# Designing an antibody Fv against an ASCH domain-containing protein

The target is an ASCH domain-containing protein from the Parcubacteria group.

Target sequence: MNTHTLHLNSSPFNKILDGLKTIESRLNDEKRRGFSVGDQLIFINRENGAEIQSTIIALHHFPSFTNLFFNLPNEKFGGESFEVLLQEINQFYSSEDEKCWGVVGIEFKINSHSI

Starting Fv, with heavy (H:) and light (L:) chains each numbered sequentially: VH: QVQLQESGPGLVAPSQSLSITCTVSGFSFTSYNYNWVRQPPGKGLEWLGMIFYYGYLYYNSALKSRLSISKDNSKSQVFLKMNSLHTDDTARYYCARLELPERFYWGQGTTVTVSS VL: DIVLTQSPASLSASVGETVTITCRASGNTLNLIAWYQQKQGKSPQLLVYYADNLEDGVPSRFSGSGSGTQYSLKINSLQPDDFGSYYCQHLSYIMTFGGGTKLEIK

Predicted starting complex, target first:
Amino acid sequence: MNTHTLHLNSSPFNKILDGLKTIESRLNDEKRRGFSVGDQLIFINRENGAEIQSTIIALHHFPSFTNLFFNLPNEKFGGESFEVLLQEINQFYSSEDEKCWGVVGIEFKINSHSI
Amino acid sequence: QVQLQESGPGLVAPSQSLSITCTVSGFSFTSYNYNWVRQPPGKGLEWLGMIFYYGYLYYNSALKSRLSISKDNSKSQVFLKMNSLHTDDTARYYCARLELPERFYWGQGTTVTVSS
Amino acid sequence: DIVLTQSPASLSASVGETVTITCRASGNTLNLIAWYQQKQGKSPQLLVYYADNLEDGVPSRFSGSGSGTQYSLKINSLQPDDFGSYYCQHLSYIMTFGGGTKLEIK
């Protein structure tokens, strides 16, 4: 069992805190390829340093963010529509990056009795 | 090989209801999204709706009040029901499996004629 | 729902000609546009996806282009097998088709 950290802007961080978001989407790069179901996942708010402790419960692999957002329930990403999720993620990643690495939906459960 | 086979009534009277069954064979049923598309004779394709593997439903907005899509995982079947039929509902009805947004795997389609 | 307007609705051309079919969307489709070919009595076949990606096994004389609300399918050097109907499609949870373009031999 390993512990991983991911940094988030306040908006996605608050959606996790509020229980609206249970899947985080990323390139399946070298760091994410080290993730395993059962590992601890700590989210850190980039703006204020607040933390959320969680456990990885599933890893959903797809060739692209389009495929990821199409095939998983949109509410698990924080309630935005498929088109909005794509517009937002395309601001951070190029199609070349997607082709190079693929993508992963990291599904997690917030630790209910952790610190 | 995945195969999709539509089975419908052939001929239906106006004001009645249409029921079509899509039977999926050859591999896993429960992991995919399924679509219904129709094509009136000599006309274009019209998407009717989609059922996701997790049960969410999306319908063509213009037809939503008359449409019902459901599935039975134990029988590997997807169902289309359309109420209050008009002669304009005469078309070839296709079932299609969707795994990726760009890839429809089409059935052969079944023709339904709405006529007295 | 996104409305797709295809033009022309019908087109006559000779073998060896080059044709272009257009698809206008009522809103930004984020390049989530596919093109299909349909032969008489057959199911539609995918040609192009995500606006400009050619499906494996489709001849290179087919090409897609466009962005935002304007998209095109170009067919270079028409072959006898290319005559039929063509449709654009928006790839979303509410999927919509263009009205179609019937390509006929002149």

All structures and binding outcomes here come from computation, not measurement.

## CDR-H3 and its neighboring loops

What does H:L98Y, in CDR-H3, do to the starting design?

It is predicted to bind worse, so the start remains the working design. Tyrosine rests against target Phe70 as leucine did, but the pose shifts. H:Met50 and H:Phe52 leave Phe70, and L:Ser92 loses its hydrogen bond to target Glu83. Despite new contacts elsewhere, the larger ring seems to disrupt the cluster around Phe70.

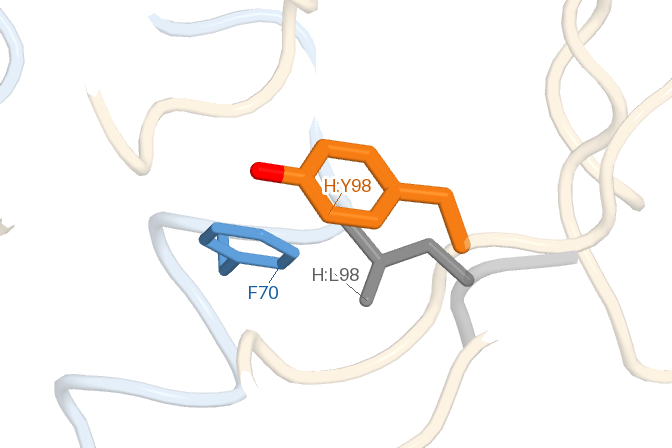
H:L98Y beside target Phe70, with the old side chain gray, the new one orange and the target blue. Here and below, any dashes link polar atoms that lie close in one sampled model; the discussion ignores those that don't recur across predictions.

How does H:P101W, further along that loop, fare?

The variant is predicted to bind far worse and is dropped. Proline only grazes target Asn67, while tryptophan yields no reliable pose. Its double ring may be too large for the site.

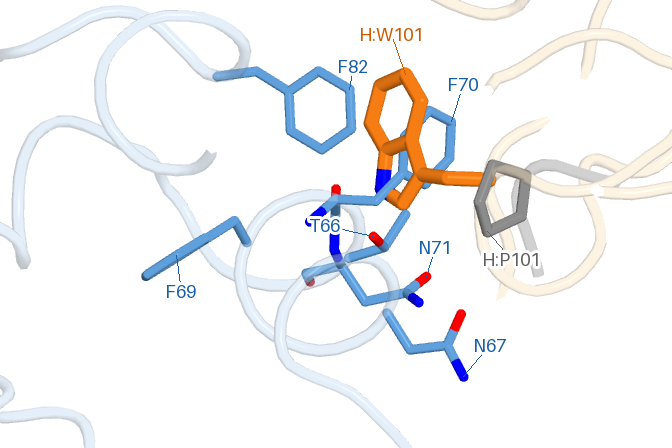
H:P101W overlaid on the earlier pose, near target Asn67, Phe70 and Phe82.

What follows from H:N33R+H:Y56S+L:Y93F, spanning CDR-H1, CDR-H2 and CDR-L3?

Predicted binding is far worse, and the edits are discarded. All three original residues form hydrogen bonds with the target: H:Asn33 with Asn71, H:Tyr56 with Glu75, and L:Tyr93 with Asn74 and the backbone of Phe69 and Phe70. The variant has no dependable pose, and no single edit can be blamed.

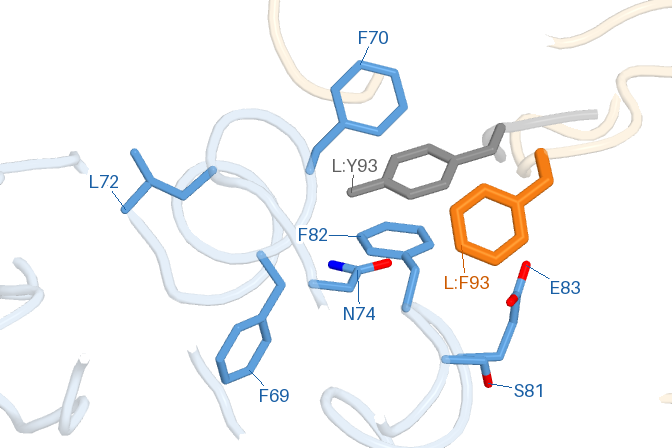
L:Y93F overlaid on the earlier pose, near target Phe69, Phe70, Asn74 and Phe82.

What is the effect of L:L30K in CDR-L1?

This design is predicted to bind far worse and is set aside. Leucine lies against Glu83, Leu86 and Gln87 on a target helix. Lysine could in principle pair with the glutamate, but no convincing pose emerges, suggesting that nonpolar packing matters more here.

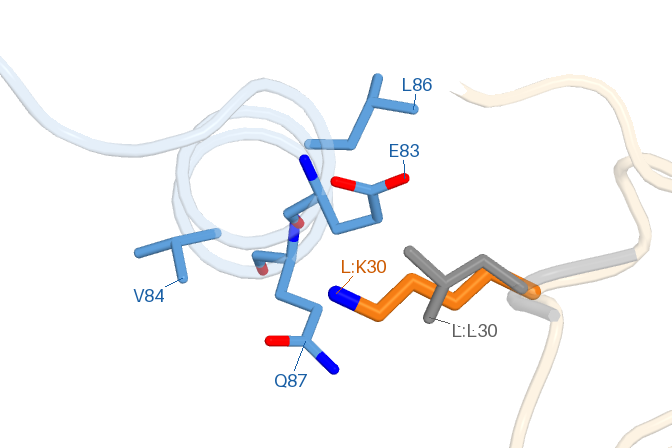
L:L30K overlaid on the earlier pose, near target Glu83, Leu86 and Gln87.

What happens with H:P101L in CDR-H3?

It is predicted to bind far better and becomes the working design. Where proline only brushed target Asn67, leucine hydrogen-bonds to it through its backbone and packs against target Phe70 and Phe82. H:Leu100 also reaches target Pro63, although CDR-H2 loses some contacts. Leucine probably fills a hydrophobic gap, and it supplies the backbone NH that proline lacks.

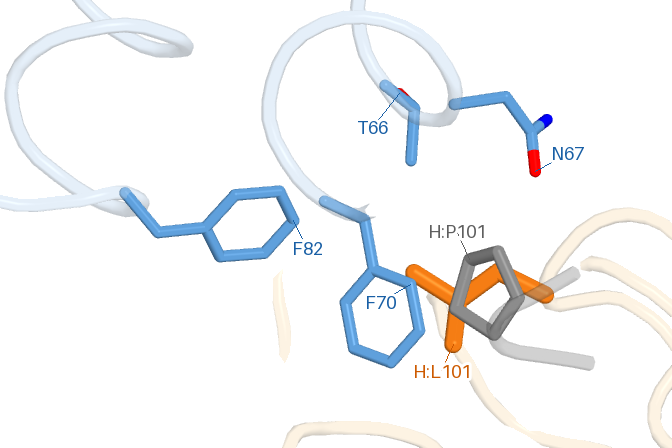
H:P101L among target Thr66, Asn67, Phe70 and Phe82.

## The loops around target Phe70 and Phe82

Where does L:L32T, in CDR-L1, leave the design?

Predicted binding is about the same, and leucine stays. Threonine gives up leucine's contact with target Phe82, while H:Tyr54 regains target Leu72 and Pro73. Either the lost contact matters little or gains elsewhere offset it.

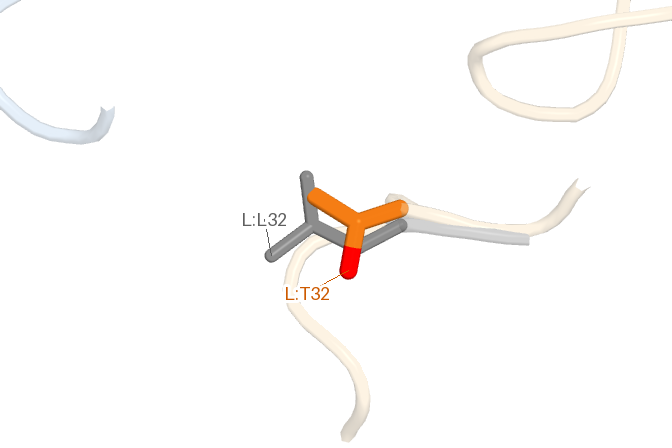
L:L32T with the old binder overlaid on the new pose and no target residue near enough to draw.

How does H:Y53W+H:L101T+L:S92R compare?

The combination is predicted to bind far worse and is not kept. It replaces a CDR-H2 tyrosine bonded to the backbone of target Asn71, the leucine against Phe70 and Phe82, and a small CDR-L3 serine near Glu83. No credible pose results. Crowding or lost hydrophobic packing could be responsible, but this step cannot separate them.

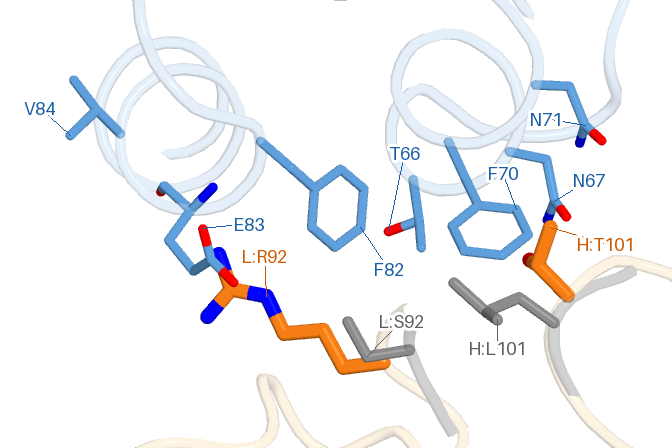
H:L101T and L:S92R overlaid on the earlier pose, near target Asn67, Phe70, Phe82 and Glu83.

What does H:L101F do by itself?

With phenylalanine, the design is predicted to bind far worse, so leucine remains. Leucine's contacts with target Asn67, Phe70 and Phe82 give way to an uncertain pose. Hydrophobicity alone appears insufficient, and a rigid ring may be harder to accommodate.

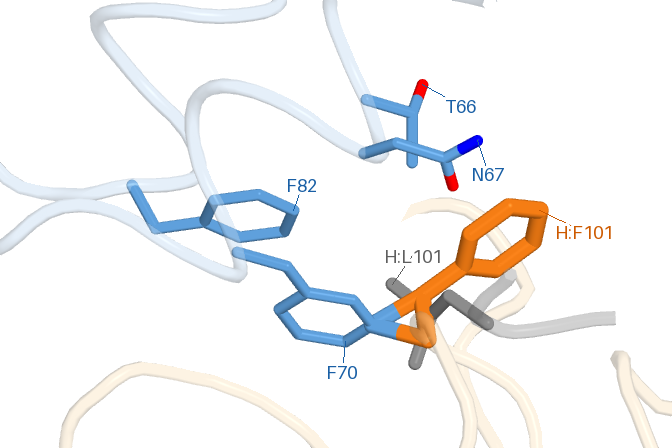
H:L101F near target Thr66, Asn67, Phe70 and Phe82.

What comes of L:Y93K in CDR-L3?

The design is predicted to bind better, and the edit is carried forward. Lysine preserves tyrosine's packing on target Phe70 and Phe82 and its hydrogen bonds to Asn74 and the Phe69 backbone. It adds bonds to the backbone of Phe70 and Leu72, while H:Tyr54 settles against target Asn71, Leu72 and Pro73. The flexible, charged tip probably suits the carbonyl oxygens at the end of this helix.

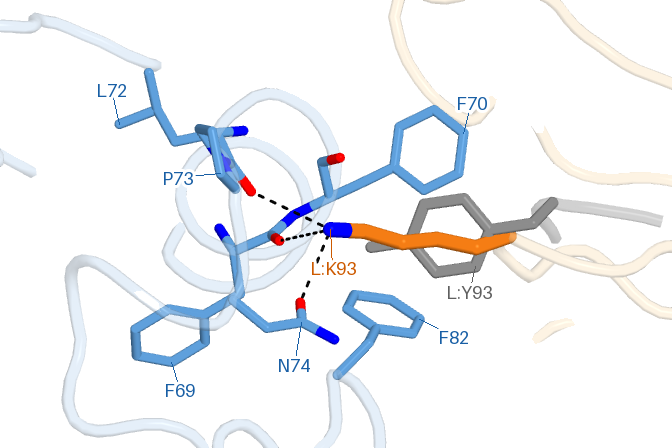
L:Y93K with target Phe69, Phe70, Leu72, Asn74 and Phe82.

How does the design respond to H:L101K+L:L91M+L:S92N?

It is predicted to bind far worse, and none of the edits is retained. L:Met91 gains packing on target Phe70, and L:Asn92 bonds to Glu83 as serine did. H:Lys101, however, only skims Asn67 and loses leucine's hold on both phenylalanines. That loss is a plausible cause, though it is not isolated.

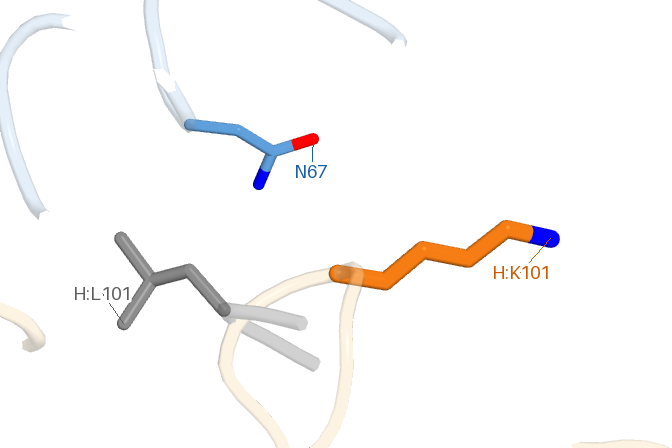
H:L101K near target Asn67, with the old binder overlaid on the new pose.

What about L:S92Y alone?

Binding is predicted to be far worse, so serine stays. Serine hydrogen-bonds to target Glu83, whereas tyrosine leaves the complex without a trustworthy pose. There may be too little room for its ring.

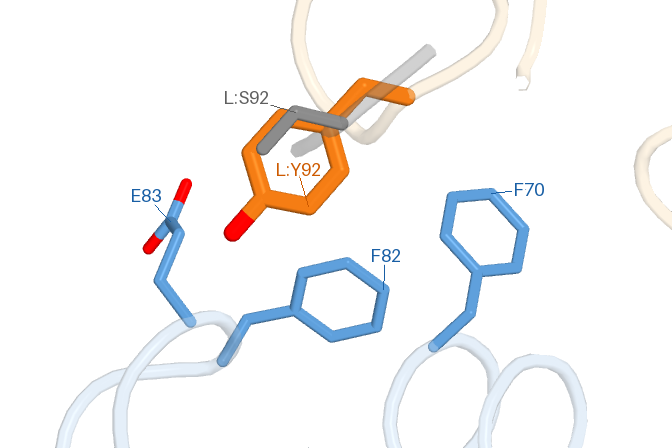
L:S92Y near target Phe70, Phe82 and Glu83.

## CDR-H2 and the third loops of both chains

What results from H:Y56R+H:Y58A+H:L101F?

This variant is predicted to bind worse and is left behind. H:Arg56 trades tyrosine's packing and hydrogen bond for a salt bridge with target Glu75, and H:Ala58 loses a faint contact with Asn74. H:Phe101 packs on target Thr66, Phe70 and Phe82 but lacks leucine's bond to Asn67, and H:Leu100 leaves Pro63 and Asn67. The ring can evidently fit in this setting, perhaps at the expense of the loop's other contacts.

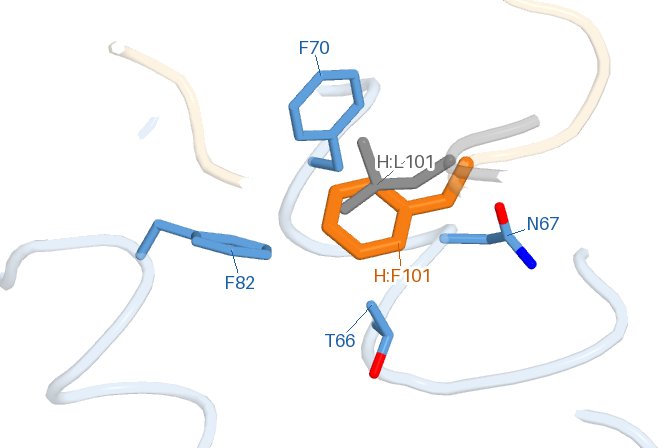
H:L101F, one of this step's edits, near target Thr66, Asn67, Phe70 and Phe82.

How does L:S92A affect the design?

The prediction is essentially unchanged, and the working design keeps serine. Alanine loses the hydrogen bond to target Glu83 and makes only glancing contacts. Taken with the tyrosine result, this suggests that small size matters more than the bond.

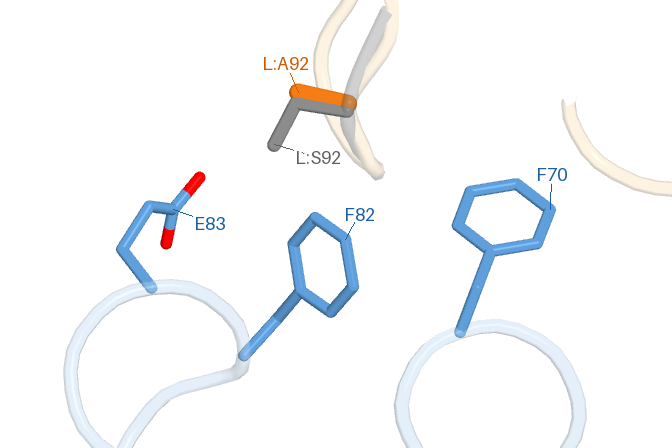
L:S92A beside target Phe70, Phe82 and Glu83.

What does H:Y53S+H:Y56A+H:Y58T, all in CDR-H2, bring about?

The variant is predicted to bind better and becomes the working design. H:Ser53 loses tyrosine's bond to the backbone of target Asn71 and barely reaches that residue. H:Ala56 gives up Pro73 and Glu75, and H:Thr58 gives up a light touch on Asn74. These losses do not explain the gain, and no edit can be credited individually, but the three tyrosines appear dispensable.

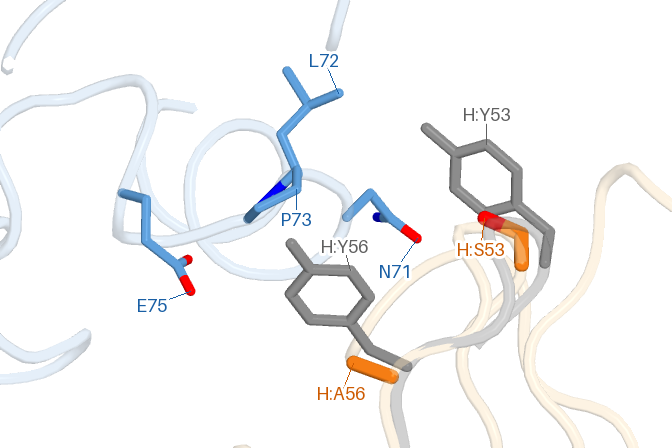
H:Y56A and H:Y53S near target Asn71, Leu72, Pro73 and Glu75.

## CDR-H3 and CDR-L1 beside target Thr66

How does H:L101V turn out?

It is predicted to bind about as well, and leucine is kept. Valine packs against target Thr66, Asn67 and Phe70, but lacks leucine's Phe82 contact and backbone hydrogen bond. H:Leu100 and L:Tyr50 also lose Asn67. A branched aliphatic side chain thus seems sufficient, even without that bond.

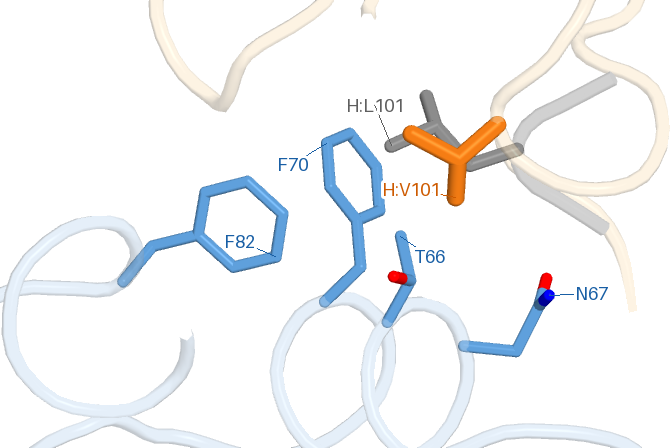
H:L101V near target Thr66, Asn67, Phe70 and Phe82.

What is the outcome of L:L32F?

The edited design is predicted to bind far worse and is not adopted. Phenylalanine retains leucine's contacts with target Thr66 and Phe82 and adds Leu86, but H:Leu100, H:Leu101 and L:Tyr50 all lose their contacts with Asn67. Since threonine was tolerated here, bulk is the likely problem. Valine at H:101 shed similar Asn67 interactions without penalty, so those losses may not be the whole explanation.

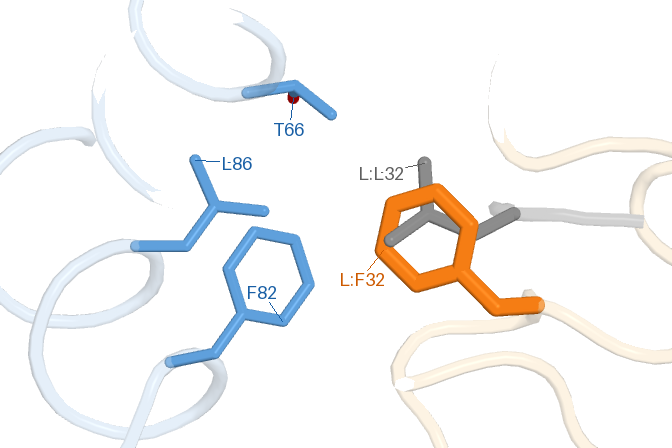
L:L32F against target Thr66, Phe82 and Leu86.

## What the target wants from a binder

The best design carries H:Y53S+H:Y56A+H:Y58T+H:P101L+L:Y93K. It is predicted to bind far better than the start, with a confidently modelled interface.

Final sequences: VH: QVQLQESGPGLVAPSQSLSITCTVSGFSFTSYNYNWVRQPPGKGLEWLGMIFSYGALTYNSALKSRLSISKDNSKSQVFLKMNSLHTDDTARYYCARLELLERFYWGQGTTVTVSS VL: DIVLTQSPASLSASVGETVTITCRASGNTLNLIAWYQQKQGKSPQLLVYYADNLEDGVPSRFSGSGSGTQYSLKINSLQPDDFGSYYCQHLSKIMTFGGGTKLEIK

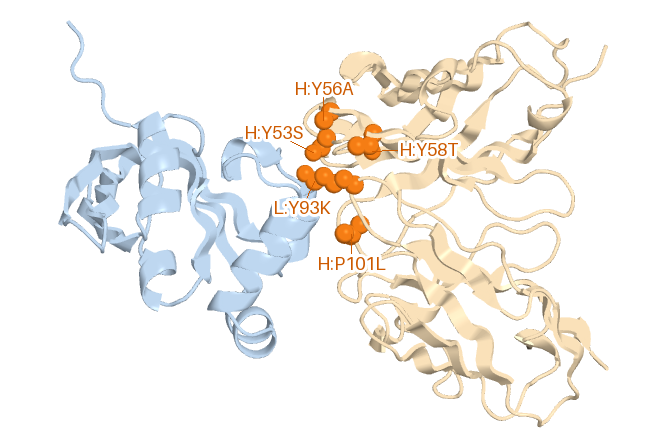
The final complex, with the target pale blue, the binder pale orange and side chains that differ from the start as orange spheres.

The predictions favor a hydrophobic core around target Phe70 and Phe82. H:Met50, H:Phe52, H:Leu98 and L:Met95 surround Phe70, while H:Leu101 and L:Lys93 touch both rings. H:101 does best with a branched aliphatic side chain, leucine or valine. At L:93, lysine is preferred to tyrosine, apparently because it combines packing with more hydrogen bonds to the target backbone.

Around this core, the predictions favor leucine at L:30 against target Leu86, leucine or threonine at L:32, and serine or alanine at L:92. Smaller residues at H:53, H:56 and H:58 are favored as a group. The final model also has H:Tyr54 against target Leu72 and Pro73, and hydrogen bonds from H:Asn33 to Asn71 and L:Tyr50 to Asn67, though none of these positions was edited alone.

The predictions argue against lysine at L:30 and against aromatic rings at H:98, H:101, L:32 and L:92, where compact side chains seem to fit the target better.